Interviewer: The target is a murein L,D-transpeptidase catalytic domain family protein from Bdellovibrio: MKPLYGLAALAFIAQPVYAGSSFYTRKSKGVLLYDLYRKAGVPTPALQRTFEFLDLNSEKEFKVRADERLVTKEITNKNYAVIIDFTKPSSSRRLYLLNLNTGAVEKFYVAHGVNTGDDDAEKFSNIPDSRKSSLGLYLTGGSYVGKHGESLYLYGLEKSNDRAFERAIVMHGATYVSMDFLDKYGRMGRSWGCPAVSQQIIKKLIPLLKDGAVVYAYHKDLMPVAVTSPTVQNVGNNKGSTTDNSNNVMPEEIEP

The starting design is a 63-residue minibinder: MNLTPEEIRRKSADYRRIMGDDDDLLARLSDPEDLFNFAEMFGVDADDPDALREAIAAVLASR

Predicted starting complex, target first:
Amino acid sequence: MKPLYGLAALAFIAQPVYAGSSFYTRKSKGVLLYDLYRKAGVPTPALQRTFEFLDLNSEKEFKVRADERLVTKEITNKNYAVIIDFTKPSSSRRLYLLNLNTGAVEKFYVAHGVNTGDDDAEKFSNIPDSRKSSLGLYLTGGSYVGKHGESLYLYGLEKSNDRAFERAIVMHGATYVSMDFLDKYGRMGRSWGCPAVSQQIIKKLIPLLKDGAVVYAYHKDLMPVAVTSPTVQNVGNNKGSTTDNSNNVMPEEIEP
Amino acid sequence: MNLTPEEIRRKSADYRRIMGDDDDLLARLSDPEDLFNFAEMFGVDADDPDALREAIAAVLASR
């Protein structure tokens, strides 16, 4: 067998090479973290996307968009990840905080954008001023104190959300995310696209998530292809093809 | 604003209970997201500055 077949050949003989390097093989008290998260209700496609990204990128630098420039980042926080299941309504605890060492899961409320929907999250956009949430992978940055108090920078990693930093999409606390708001109105309040959590929960999340953690905004019916599309892509070339998620990307040059 | 004085009092009390009895309401409402949610809680048009000013004045007067 030739090493020209790449990592597939290594998988044949190199179980020790893959052992301990994949999040799919991590365990807590003899149970796979993967199984613990699924049992807690984390959607399988979202978990797979998150783990695949972590596995492929945990040992390298990559470029992310910050406004009109690219900056070099890396996954420097592998202790926690977040999955937001936008398939669920704002009235559900749809933000999953994953402890990547222990397999513990905590669930919180999170708001979506005013133009994403009322209780249900139905419409998403990467377009500035759309007042919609975006889907896809994010990397966290540092924290800062802004008009919402301490807030966590987010860098979008996909065409569906890569303008997040330009749009000032951050994770922040909000008074309109609370049990009292939910009890009165049957939903959470809404942002202009930021993932907003309660004032109490943002104080918990920032120290756990700051500086290079993975956040994944997921929706089962609006994920571009991994679930449904057979798509032939013109990948690796910038000349005339969009990715197979172009129907879910709403950059200013494609959608009205 | 289309609200009666009683509706204004009730919505102001709900706002303070849910959003907190903040000492600096004007600073909070300088944030567009908080202003939008305020407008929805009062049932006023977020793009109507006269209605918003009236509702804000009502909350301030009710403290």

How does it sit?

Designer: The structures and binding effects here are computed, so experiments might show something different. From the binder's first helix, D14 forms a salt bridge with target K184, I18 rests against target D180, F181 and K184, and M19 meets target T175, Y176 and F181. In a binder loop, D31 engages target K147 and H148.

The binder's third helix supplies the rest. E33 and N37 make hydrogen bonds, E40 pairs with target arginines, and P32, F36 and M41 cover hydrophobic surface.

Interviewer: Does N37K leave the binder's predicted affinity intact?

Designer: No, predicted affinity drops sharply. Binder N37 lies against target Y176 and hydrogen-bonds to the backbone of target R190. The lysine instead makes a backbone hydrogen bond with target T175, and the binder sits differently. A long, positive side chain probably fits poorly so near an arginine.

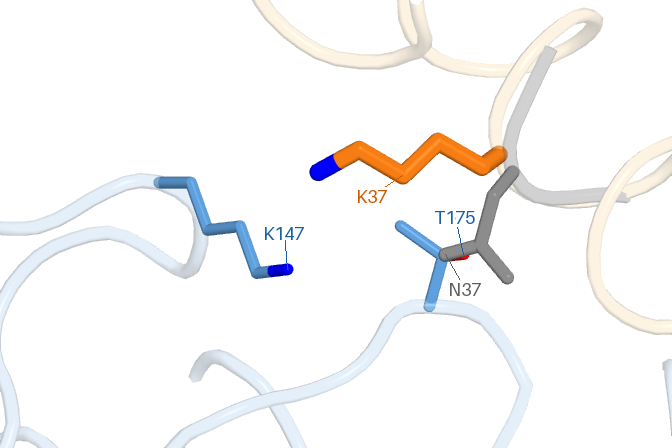
N37K near target K147 and T175, with the old binder laid onto the new pose, the old side chain gray, the new one orange and target residues blue. Here and below, any dashes link polar atoms that lie close in one sampled model; the discussion ignores those that don't recur across predictions.

Interviewer: How would you characterise the effect of E40I?

Designer: Very unfavourable: modelled binding suffers badly. Binder E40 forms salt bridges with target R187 and R190. Isoleucine has no charge to offer them, which may be why this candidate cannot be placed reliably.

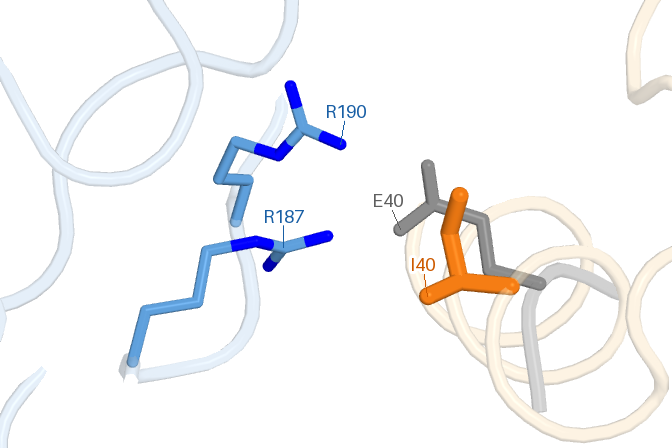
E40I with target R187 and R190.

Interviewer: Does F42M strengthen binding?

Designer: Yes, it is predicted to. Neither side chain keeps a steady hold on the target, so the contacts don't explain the gain. This candidate becomes the template, the design on which further substitutions are made.

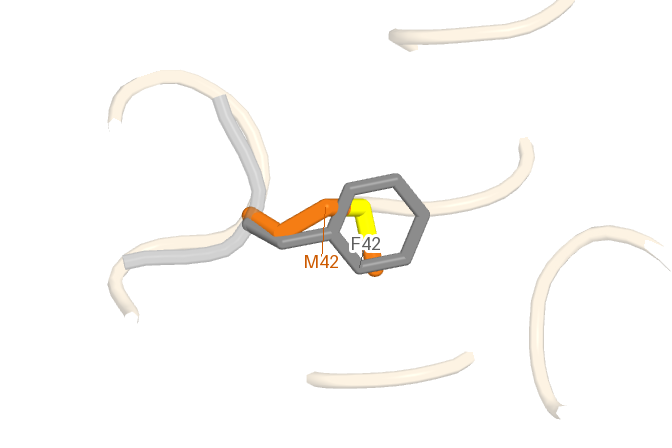
F42M, with no target residue close enough to draw.

Interviewer: Is D14E a favourable change?

Designer: No, it is predicted to be strongly unfavourable. The salt bridge from binder D14 to target K184 disappears, the glutamate finds no lasting partner, and the pose changes. The charge is the same, so the extra length seems to be the problem.

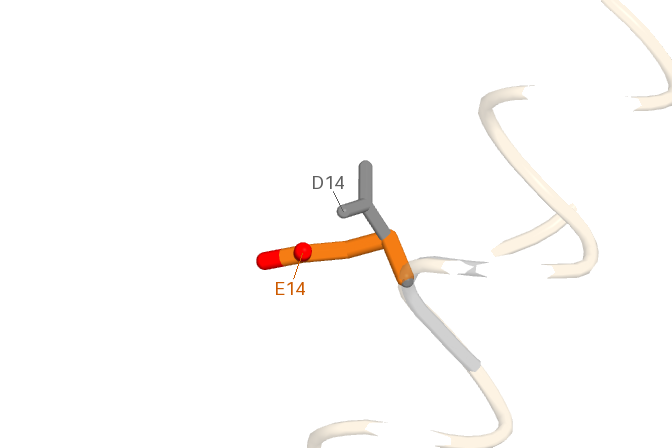
D14E, with the old binder laid onto the new pose and no target residue near enough to draw.

Interviewer: Is E33M predicted to improve on the template?

Designer: No, it is a step backward. Binder E33 hydrogen-bonds to target H172, Y176 and the backbone of W192. Methionine still touches target S191 and W192 and adds H148, but those bonds go, and binder D31 no longer nestles against H148. Packing apparently cannot replace the polar network.

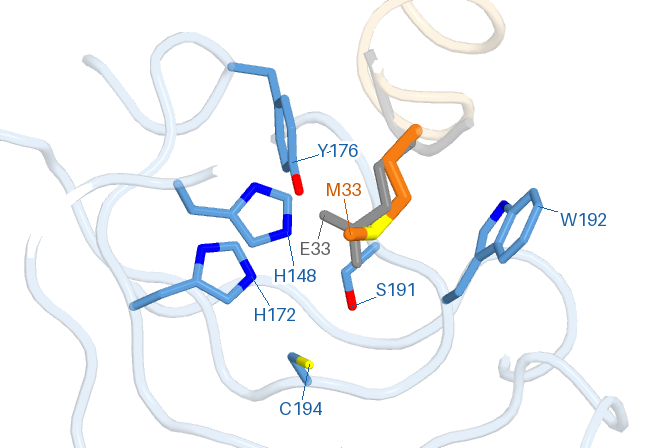
E33M among target H148, H172, Y176, S191 and W192.

Interviewer: Does affinity survive M41F?

Designer: No, computed affinity falls steeply. Binder M41 lies against target F181 and Y185, whereas the phenylalanine candidate has no dependable placement. A rigid ring may not fit where a flexible chain does.

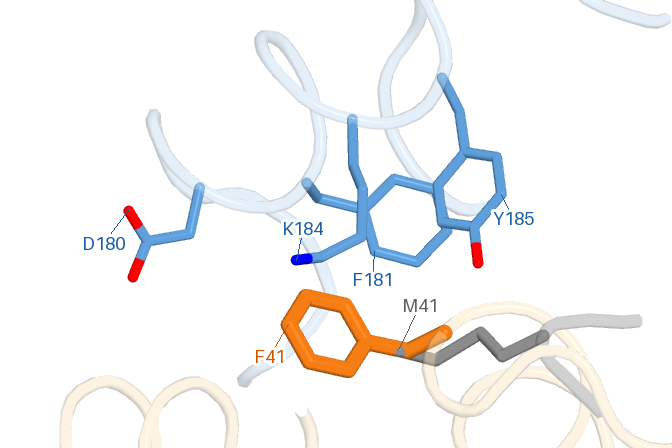
M41F with target D180, F181, K184 and Y185.

Interviewer: What is the effect of E33D?

Designer: Predicted binding suffers greatly, and the binder's position becomes uncertain. Aspartate keeps the charge but is a carbon shorter, so it probably cannot reach the glutamate's partners, target H172, Y176 and W192.

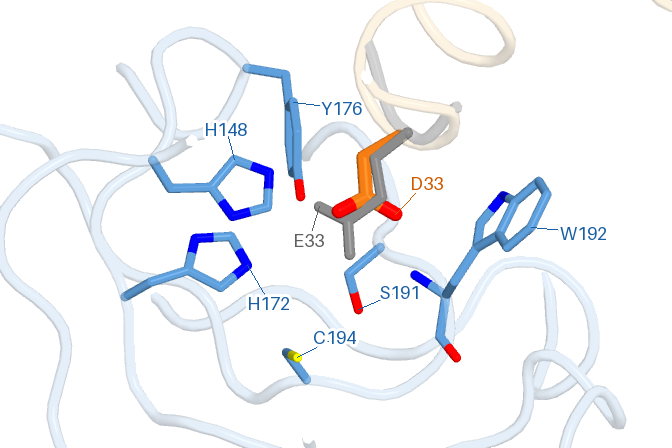
E33D laid onto the earlier design's pose, with target H148, H172, Y176 and W192.

Interviewer: Does D14V make binding stronger?

Designer: No, modelled binding gets much weaker. Valine cannot form the salt bridge to target K184, and no convincing pose emerges. Taken with D14E, this suggests the position needs both negative charge and short reach.

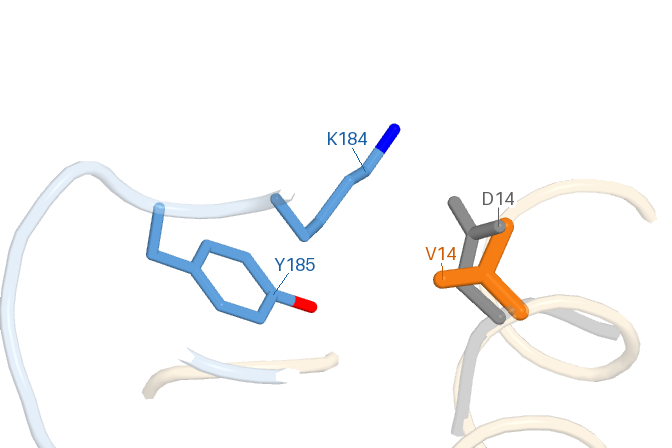
D14V laid onto the earlier design's pose, with target K184 and Y185.

Interviewer: Is E33L favourable for binding?

Designer: No, the prediction is highly unfavourable. Leucine touches target S191 and W192 without the glutamate's hydrogen bonds. Binder D31 also loses target H148, and binder N37 loses target Y176. New contacts, binder D31 against target K147 and a salt bridge from binder R17 to target D180, evidently don't compensate.

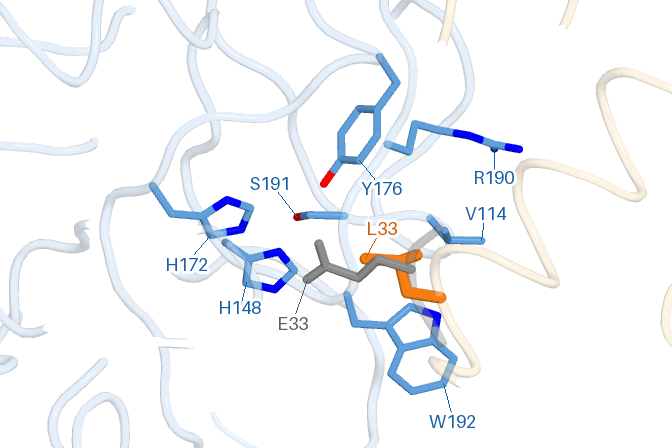
E33L among target H148, H172, Y176, S191 and W192.

Interviewer: Is the N37Q candidate expected to beat the template?

Designer: No, it falls behind. Glutamine keeps contact with target Y176 and reaches F181, but gives up the hydrogen bond to the target's R190 backbone. Binder E33 loses its bond to target H172, and binder D31 shifts its packing from target H148 to K147. As with lysine, a longer side chain seems to miss the backbone partner.

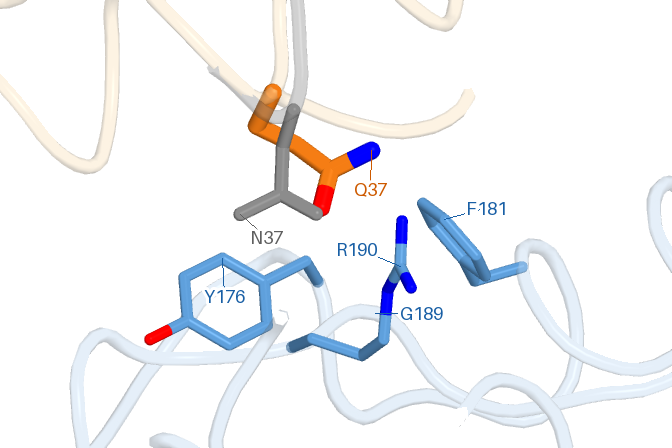
N37Q with target Y176, F181, G189 and R190.

Interviewer: Does P32F preserve affinity?

Designer: No, expected affinity drops a long way. Binder P32 sits against target W192, and with phenylalanine the complex has no trustworthy arrangement. Proline often suits the start of a helix, so both its local shape and its compactness may matter.

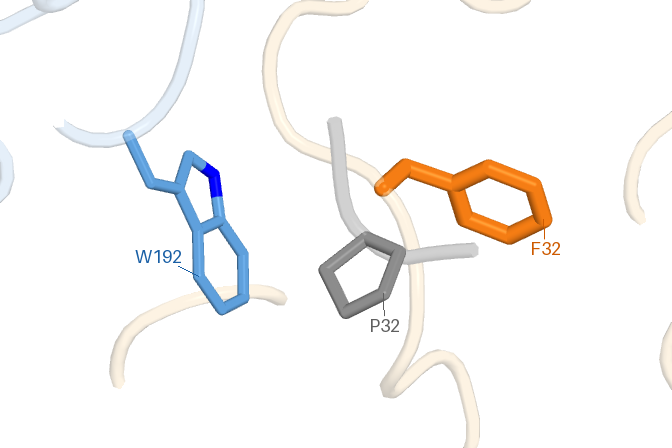
P32F beside target W192.

Interviewer: How does M41V affect binding?

Designer: Very unfavourably, by prediction. Valine retains target Y185 but loses F181. Binder M19 picks up that ring, and binder F36 gains target R190 and W192, without rescuing the candidate. Alongside M41F, this suggests a need for both length and flexibility.

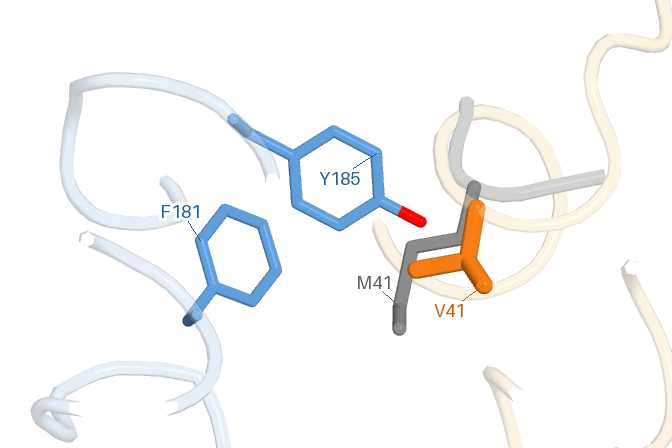
M41V with target F181 and Y185.

Interviewer: Does E33F tighten binding?

Designer: No, computed binding is far weaker. The ring lies against target Y176, S191 and W192, but the glutamate's hydrogen bonds vanish, as does the packing of binder D31 against target H148. Despite its aromatic neighbours, this spot appears to want a hydrogen-bond acceptor.

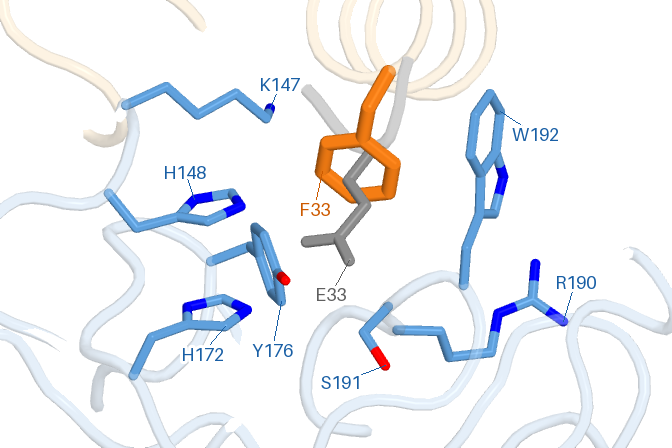
E33F among target H148, H172, Y176, S191 and W192.

Interviewer: Would you call F36Y favourable?

Designer: No, it is predicted to do great harm. Binder F36 contacts target V114, while the tyrosine candidate has no reliable pose. The added hydroxyl may be costly to bury, though the contacts don't establish that.

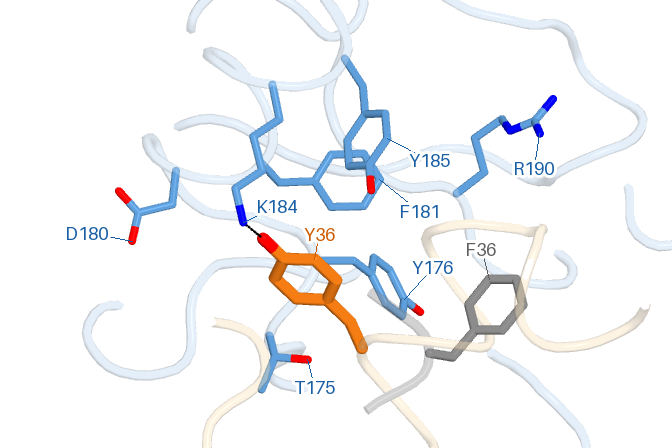
F36Y with target residues including Y176, F181, Y185 and R190.

Interviewer: Is M19F a predicted improvement?

Designer: No, a large step backward. Phenylalanine keeps methionine's contacts with target T175 and Y176 and adds F181, while packing against target H148 passes from binder D31 to E33. Those changes don't explain so large a loss.

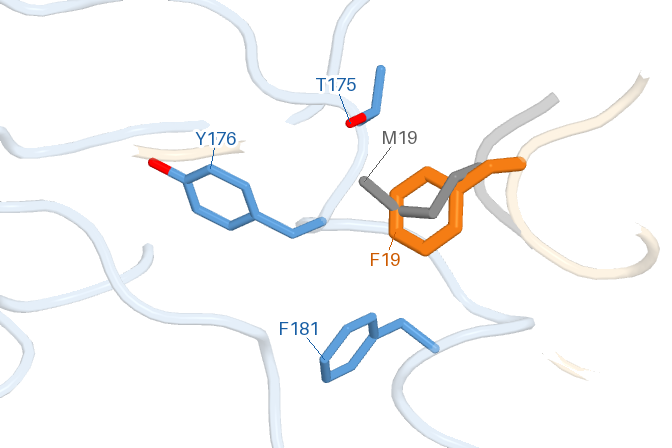
M19F with target T175, Y176 and F181.

Interviewer: Is affinity intact with E40Y?

Designer: No, predicted affinity plunges, and the binder finds no clear placement. Like isoleucine, tyrosine cannot form salt bridges with target R187 and R190, which points to charge as the requirement.

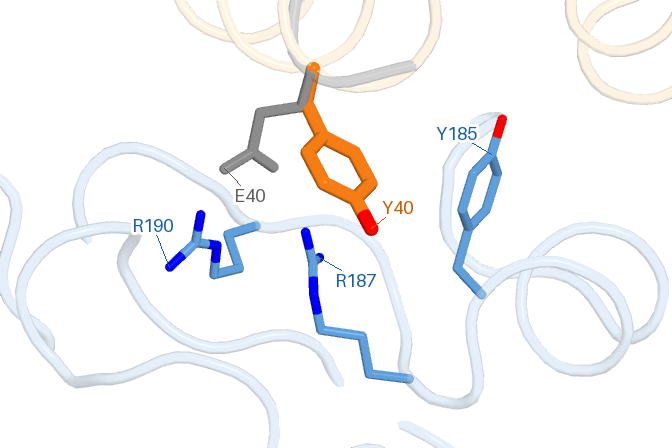
E40Y laid onto the earlier design's pose, with target Y185, R187 and R190.

Interviewer: How would you describe the effect of D34E?

Designer: Favourable: predicted binding improves, and this candidate becomes the template. Binder D34 only grazes target T175 and Y176. Glutamate settles against both and hydrogen-bonds to the side chain and backbone of T175, while binder E33 gains contact with target H148. The extra carbon probably brings the carboxylate within reach.

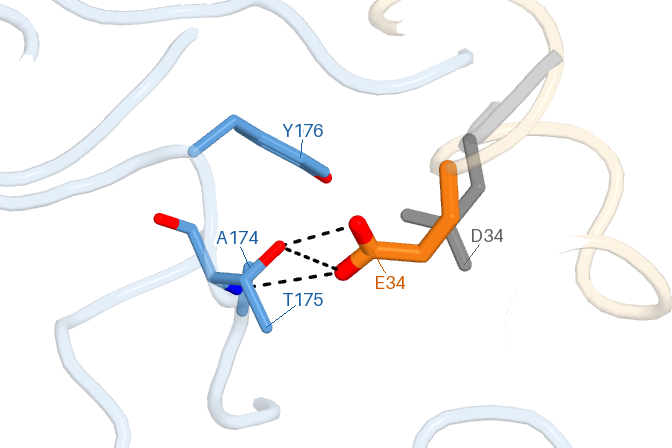
D34E with target A174, T175 and Y176.

Interviewer: Which design comes out best overall?

Designer: The one carrying F42M and D34E, which has a confidently modelled interface and is predicted to bind far better than the start: MNLTPEEIRRKSADYRRIMGDDDDLLARLSDPEELFNFAEMMGVDADDPDALREAIAAVLASR

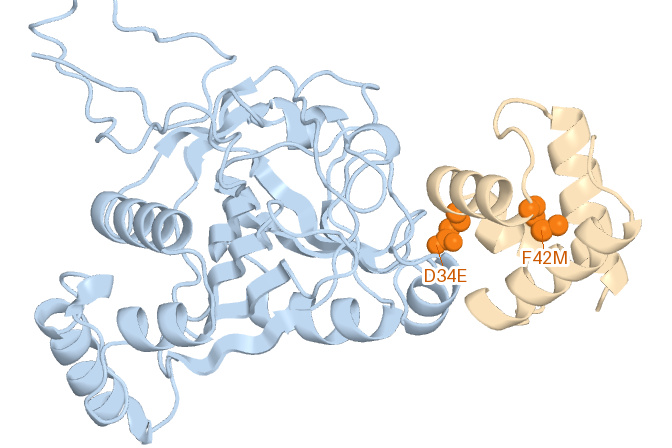
The final complex, with the target pale blue, the binder pale orange and side chains that differ from the start as orange spheres.

Interviewer: What does this target want from a binder?

Designer: The predictions favour polar side chains of closely matched length. On the binder, that means aspartate at 14 for target K184, glutamate at 33 for target H172, Y176 and W192, glutamate at 34 for target T175, asparagine at 37 for the target's R190 backbone, and glutamate at 40 for target R187 and R190.

Around these, they favour keeping binder P32 against target W192, F36 against target V114, and flexible methionines at 19 and 41 against the target's aromatic rings. Methionine is also preferred to phenylalanine at 42, for reasons the contacts leave open.

They argue against trading the acids at 14, 33 or 40 for hydrophobic residues, and against putting phenylalanine at 19, 32 or 41. Even swaps between aspartate and glutamate need care: the longer acid is favoured at 33 and 34, the shorter at 14.